A histidine on a beta strand sits at the heart of this binding site on translation initiation factor IF-1, from the Parcubacteria group. Around it lie a hydrophobic patch, a short helix and several arginines.

The target sequence is: MSLRQNVRKEGTVREILPGPMFRVRLDEGQEVLAHLAGKLRVHFIKILTGDRVILELPDDKSHRGRIVYRK

The starting design is a 92-residue minibinder: MTKEEKAKIIYKDLDDYLLEEYEKQVPKSERNAFSGMSFVYNSGMTPFLLKKVRELFPDKNIKSMKDVLKIGFDVDDVILDFLDEIERKYEQ

Computed backbone of the complex, before any changes:
Amino acid sequence: MSLRQNVRKEGTVREILPGPMFRVRLDEGQEVLAHLAGKLRVHFIKILTGDRVILELPDDKSHRGRIVYRK
Amino acid sequence: MTKEEKAKIIYKDLDDYLLEEYEKQVPKSERNAFSGMSFVYNSGMTPFLLKKVRELFPDKNIKSMKDVLKIGFDVDDVILDFLDEIERKYEQ
Repeated sequence: MSLRQNVRKEGTVREILPGPMFRVRLDEGQEVLAHLAGKLRVHFIKILTGDRVILELPDDKSHRGRIVYRK
Repeated sequence: MTKEEKAKIIYKDLDDYLLEEYEKQVPKSERNAFSGMSFVYNSGMTPFLLKKVRELFPDKNIKSMKDVLKIGFDVDDVILDFLDEIERKYEQ
């Protein structure tokens, strides 16, 4: 159960960083840092630079979120 | 005790565990969001979390993180909170 209401945004993975963390350029232009959501992690989903992804963020102004889907 | 109350206990205990172990194991000069995220996956978080979920849901057959997710627990909010705390404390 999530303790937060989340917003979903779409973007392109620009860089894979230590952690791993993912730098994602949102379609609206901003960049955010994200980790791979637990649902994807338990299914061994691989994220590569250039992949289109859907993120969940705590709110519209957050600079950090989670990747919930690889398109 | 409701599922929501159990979730709050588990999330609080996990949050305390992550920060305490991170500060024990990661030198202060290396502390940032990237080392925090790496620590989450390397900290033994899964065994700790499975133990807590089994204690609060003893009648569920919890064998793995897939089972935890099936009952509606995900820890991504705890990960986000943990990384925010590291940023606040160690990244100006």

Every structure and outcome here is a model's prediction, and none has been measured in an experiment. Each step makes one edit to the parent sequence, meaning the best binder so far.

## Step 1: Y11F

Binder Y11, in helix 1, only grazes target M1 and S2. Is Y11F better, worse or a tie? A predicted tie, so the parent sequence stays.

F11 still brushes M1, and binder D77 gains a salt bridge with target R66. The tyrosine hydroxyl seems to add little here.

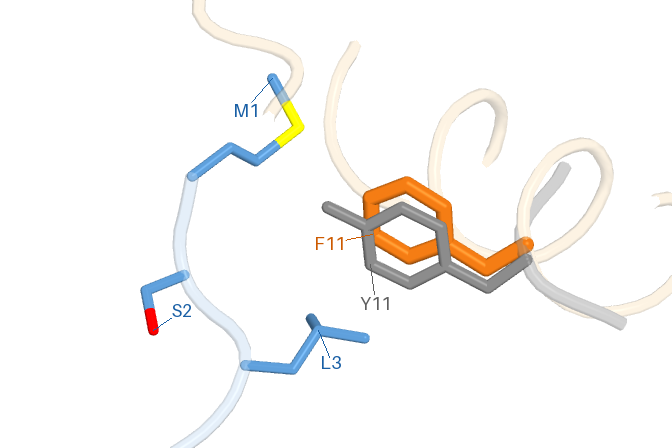
Y11F, with the old side chain in gray, the new one in orange and target M1, S2 and L3 in blue. In every panel, a dashed line is a polar contact in that particular model; only those that persist from model to model count as bonds in the text.

## Step 2: K70D

Binder K70, in helix 4, has no lasting contact with the target. Does K70D outperform the parent sequence? It does, by a wide predicted margin, and becomes the new parent sequence.

D70 makes no steady contact either, but elsewhere binder K3 now rests against target M1, binder L69 meets target G38, and binder D77 forms a salt bridge with target R4. Swapping a positive charge for a negative one plausibly suits this arginine-rich site even at a distance.

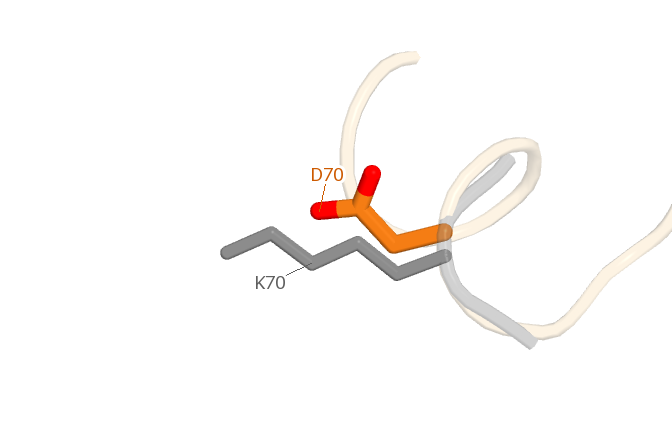
K70D, with no target residue close enough to draw.

## Step 3: P47G

Binder P47, in helix 3, has no steady partner on the target. Should we expect P47G to boost binding? Yes, a boost is predicted, and the edit joins K70D in the parent sequence.

G47 has no steady partner either, so contacts don't explain the gain. Removing a rigid proline may let the helix settle differently.

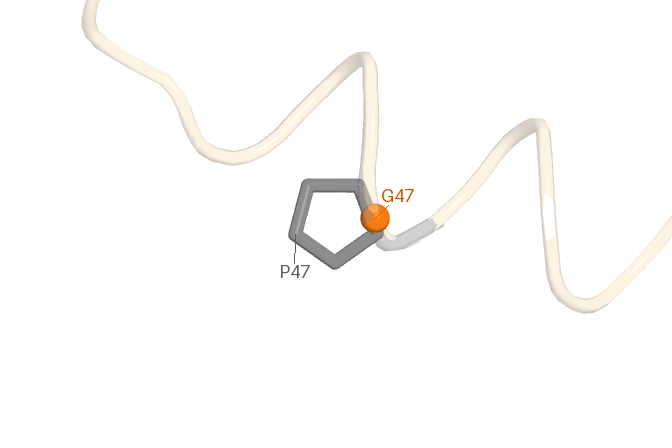
P47G, with no target residue near enough to show.

## Step 4: Y17F

Binder Y17, in helix 1, makes no consistent target contact. Does Y17F weaken or strengthen the grip? It weakens the modelled grip, so tyrosine stays.

F17 also stays off the interface, leaving the loss unexplained by target contacts. The hydroxyl might support the binder's own fold.

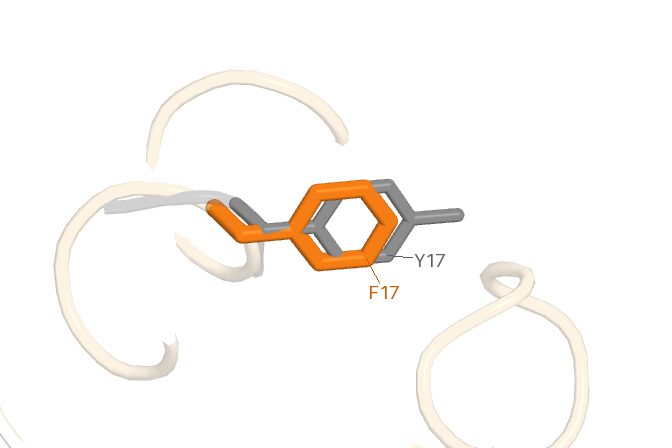
Y17F, with no target residue within drawing range.

## Step 5: L80D

Binder L80, in helix 5, lies against target H35, R64 and G65. Does L80D win, lose or tie? It ties in the prediction, and leucine is kept.

D80 hydrogen-bonds to target Q5 and H35, makes a backbone hydrogen bond with R64 and pairs with R66. Meanwhile, binder K3 and G72 lose their hold on target M1, and binder L69 leaves target G38. The gains and losses appear to cancel.

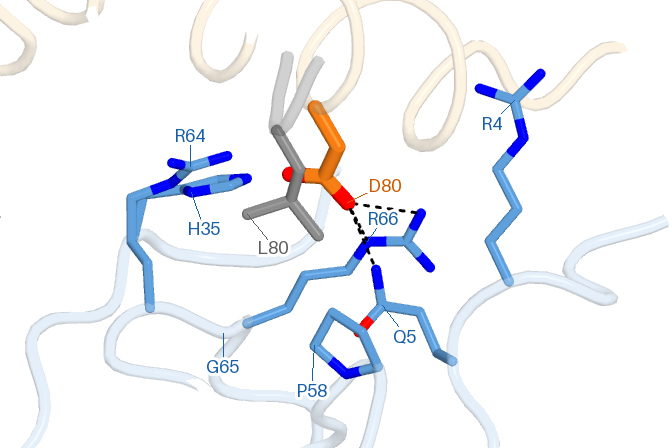
L80D among target residues including Q5, H35, R64, G65 and R66.

## Step 6: S38N

Binder S38, in helix 2, hydrogen-bonds to the backbone of target G19. Is it fair to say S38N outperforms the parent sequence? No, it is predicted to underperform and is dropped.

N38 only skims G19, and the bond is gone. Serine's shorter reach probably fits this spacing better.

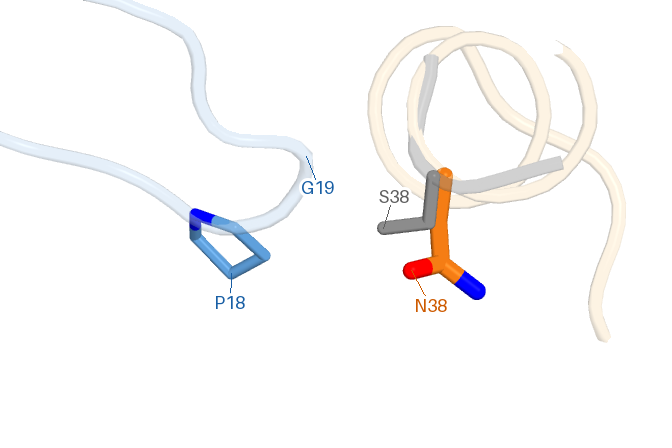
S38N beside target P18 and G19.

## Step 7: Y11N

In the current parent sequence, binder Y11 hydrogen-bonds to the backbone of target M1 and leans on L3. Is Y11N likely to improve binding? No, expect about the same, so Y11 remains.

N11 keeps just a faint touch on L3, which suggests that neither the ring nor its hydrogen bond is essential.

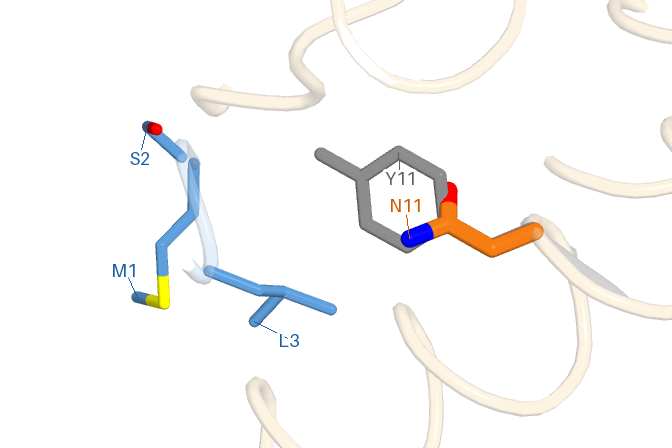
Y11N near target M1, S2 and L3.

## Step 8: D77Y

Binder D77, in helix 5, forms salt bridges with target R4 and R66 and a hydrogen bond with S2. Does D77Y loosen or tighten the hold? It greatly loosens the predicted hold and is discarded.

Y77 trades those partners for a hydrogen bond to target N6, while binder K3 and G72 lose their links to target M1. Binder D76 gains a salt bridge with target R66, and binder Y41 bonds to the backbone of target L36, but these apparently cannot replace an acid placed between arginines.

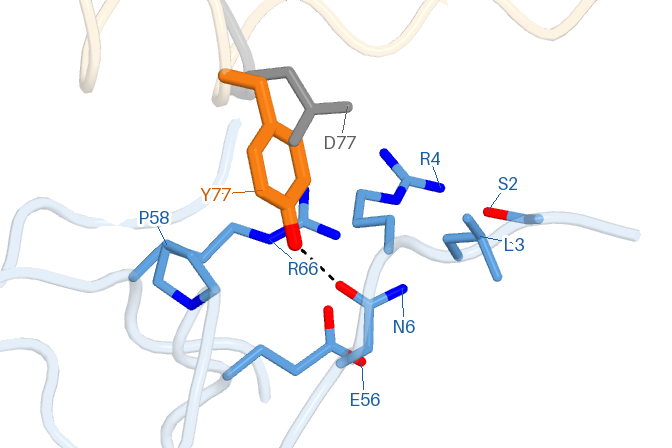
D77Y with target residues including S2, R4, N6 and R66.

## Step 9: M37E

Binder M37, in helix 2, nestles against target G19, M21 and H35. Better, worse or level for M37E? Far worse, by prediction, so methionine stays.

The variant cannot be placed on the target with confidence, so its contacts are unknown. Burying a charge against this largely nonpolar patch is probably costly.

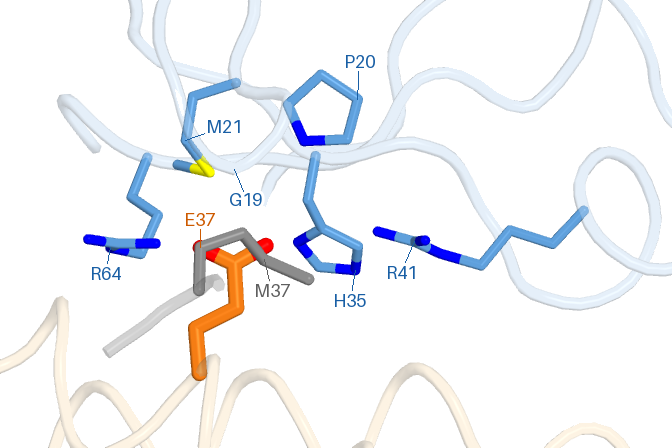
M37E with target residues including G19, M21 and H35.

## Step 10: Y11M

Binder Y11 touches target L3 and bonds to the M1 backbone. Does Y11M beat the parent sequence? No, its computed binding falls short, and it is set aside.

M11 makes no stable target contact. Phenylalanine and asparagine each keep a light touch and tie, so losing contact altogether may matter, though the evidence is thin.

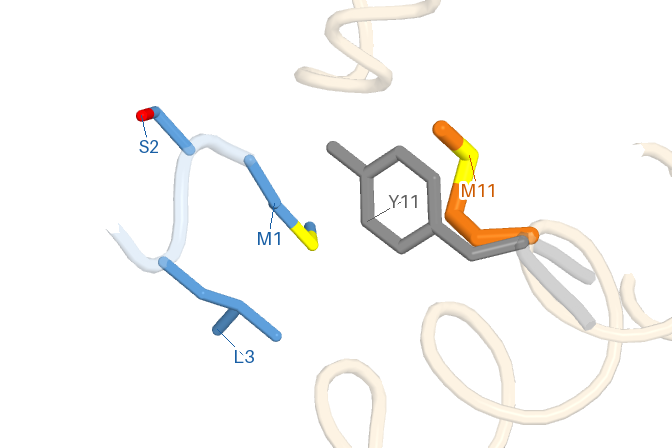
Y11M near target M1, S2 and L3.

## Step 11: M37F

Binder M37 fills the space beside target G19, M21 and H35. Should we expect a boost from M37F? No, expect a steep decline, and the parent sequence stands.

F37 keeps those neighbours and adds target P20, so touching more is no guarantee of improvement. With glutamate also losing, the position seems to need a side chain that is both nonpolar and flexible.

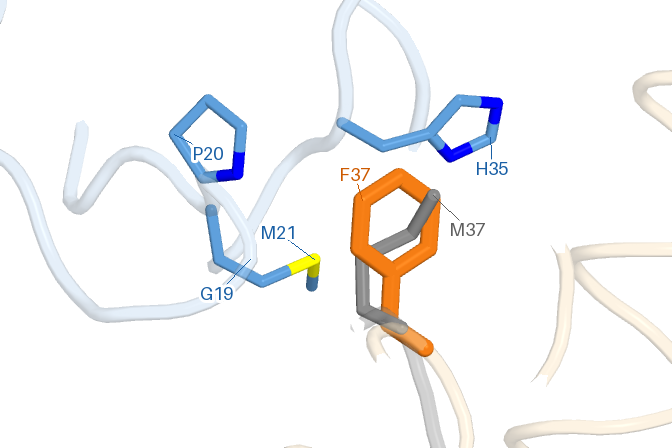
M37F against target G19, P20, M21 and H35.

## Step 12: D74V

Binder D74, in the loop before helix 5, touches target M1 and forms a salt bridge with R66. Does D74V strengthen or weaken the grip? It sharply weakens the predicted grip and is not kept.

V74 sits against target M1 and S2 but cannot pair with R66. The lost charge is the likely cause.

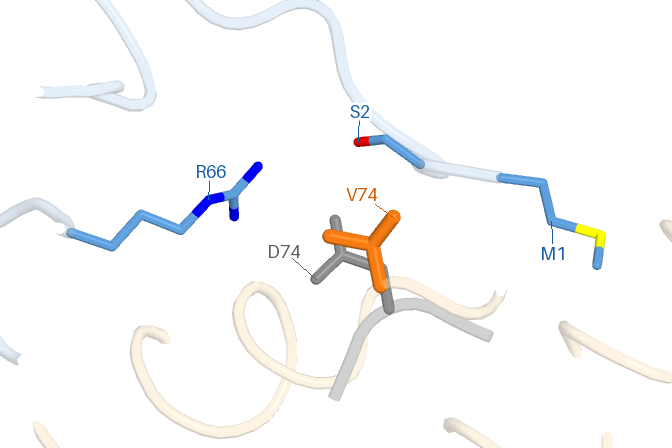
D74V beside target M1, S2 and R66.

## Step 13: I79F

Binder I79, in helix 5, presses on target H35. Is I79F a gain, a loss or a draw? A large predicted loss, so isoleucine stays.

F79 still meets H35, and the contacts alone don't account for the drop. The ring may be too bulky for the space.

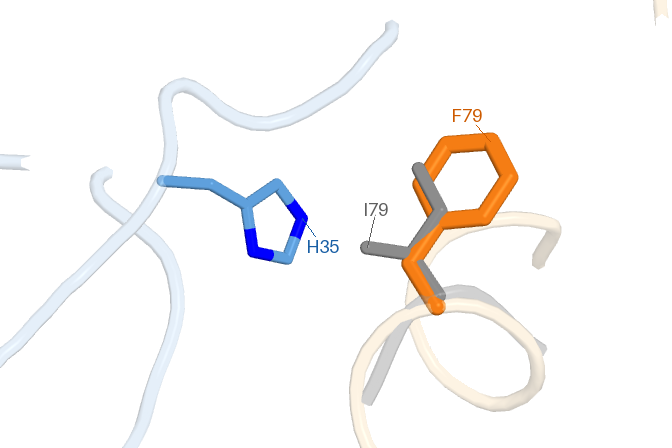
I79F next to target H35.

## Step 14: E87K

Binder E87, in helix 5, hydrogen-bonds to target H63 and forms a salt bridge with R64. Can we say E87K outperforms the parent sequence? No, it is predicted to do far worse and is dropped.

K87 gives up both interactions and puts a positive charge near R64. Binder Y41 gains a bond to the backbone of target L36, but turning attraction into repulsion likely outweighs that.

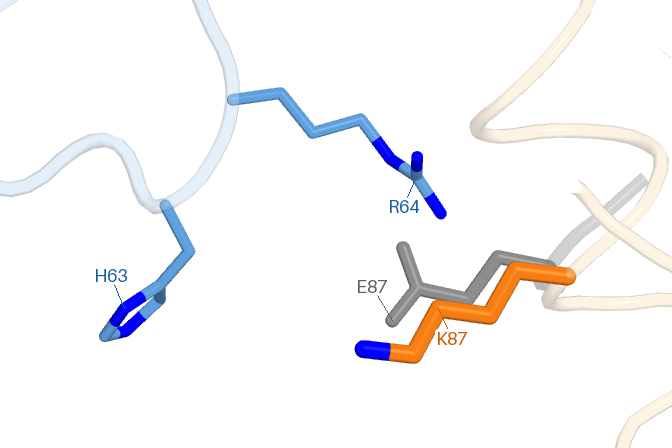
E87K beside target H63 and R64.

## Step 15: M65K

Binder M65, in helix 4, rests on target V42. Should M65K boost binding? No, a large decline is expected, and M65 is retained.

K65 lands near the positive charge of target R41. Binder L69 also stops packing against target G38, as does binder D76 against target H35. Repulsion probably replaces a useful hydrophobic contact and unsettles the surrounding interface.

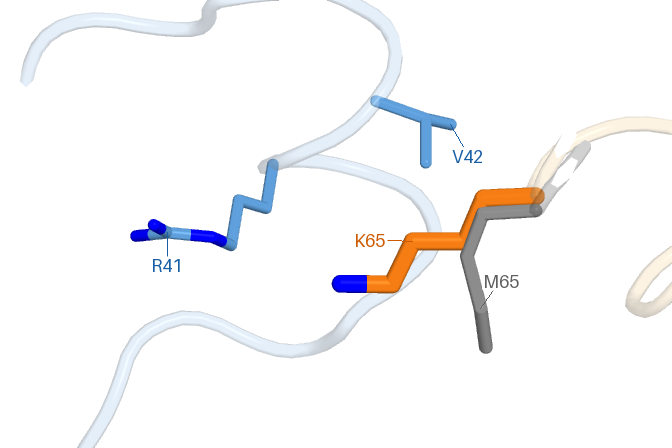
M65K near target R41 and V42.

## Step 16: G72Y

Binder G72, in a loop, shares a backbone-to-backbone hydrogen bond with target M1. Does G72Y tighten or loosen the hold? It loosens the modelled hold, so glycine stays.

Y72 lies against M1 without that bond, and binder K3 loses its M1 contact, although binder Y41 gains a bond to the backbone of target L36. Glycine may allow a loop shape that tyrosine adopts less easily.

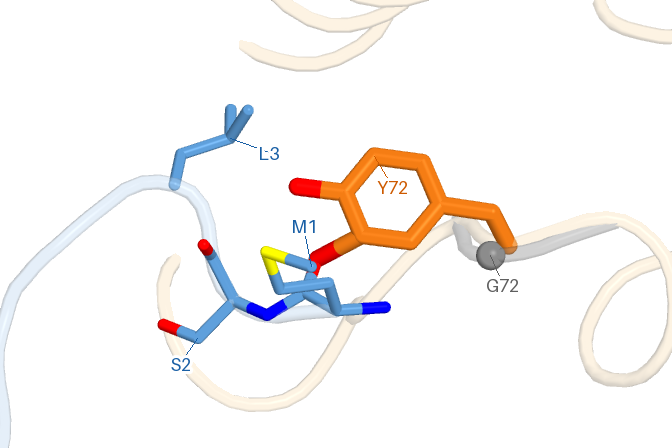
G72Y near target M1, S2 and L3.

## Step 17: I79M

Binder I79 sits against target H35. Is I79M better, worse or a tie? Far worse in the prediction, and it is not carried forward.

M79 keeps the H35 contact, but binder L83 comes away from target M21. Since phenylalanine also loses, isoleucine's compact, branched shape seems to matter beyond its hydrophobicity.

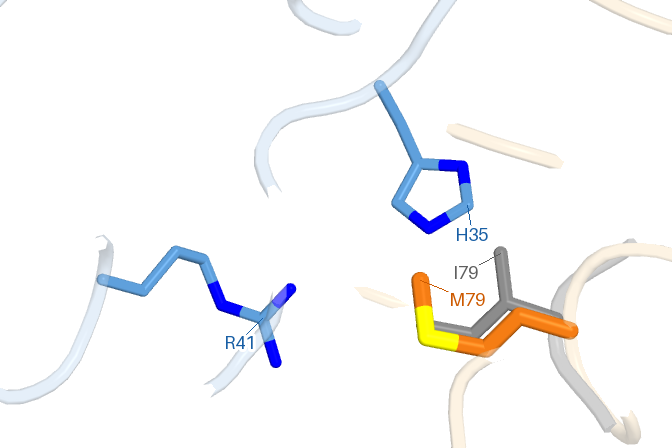
I79M with target H35 and R41.

## What this target wants

The best design overall is P47G+K70D, predicted to bind far better than the start, although neither edited residue steadily touches the target.

Its sequence is: MTKEEKAKIIYKDLDDYLLEEYEKQVPKSERNAFSGMSFVYNSGMTGFLLKKVRELFPDKNIKSMKDVLDIGFDVDDVILDFLDEIERKYEQ

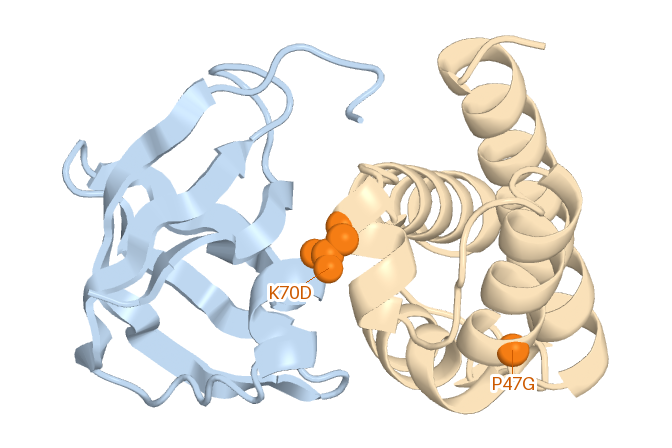
The final complex, with the target in pale blue, the binder in pale orange and the P47G+K70D positions as orange spheres.

The predictions favor an acidic binder face opposite the target's arginines. Binder D74 and D77 pair with target R66, D77 also reaches R4, and binder E87 pairs with target R64. The replacement tried at each costs heavily. Binder D81 and D84 add salt bridges, and binder D76 hydrogen-bonds to target H35, though these positions go untested.

Around target M21 and H35, the predictions favor nonpolar side chains of a particular shape: flexible methionine at binder position 37 and branched isoleucine at 79, with the untested F34 and L83 alongside. Binder M65 supplies a hydrophobic partner for target V42, while small residues, binder S38 and G72, suit hydrogen bonds to the target's backbone.

Binder position 80 tolerates aspartate, and position 11 tolerates phenylalanine or asparagine, though methionine does worse. Away from direct contact, the predictions favor aspartate at 70, glycine at 47 and tyrosine at 17. They argue against placing lysine beside the target's arginines, removing the acids that pair with them, or changing the shape or charge of binder M37 and I79.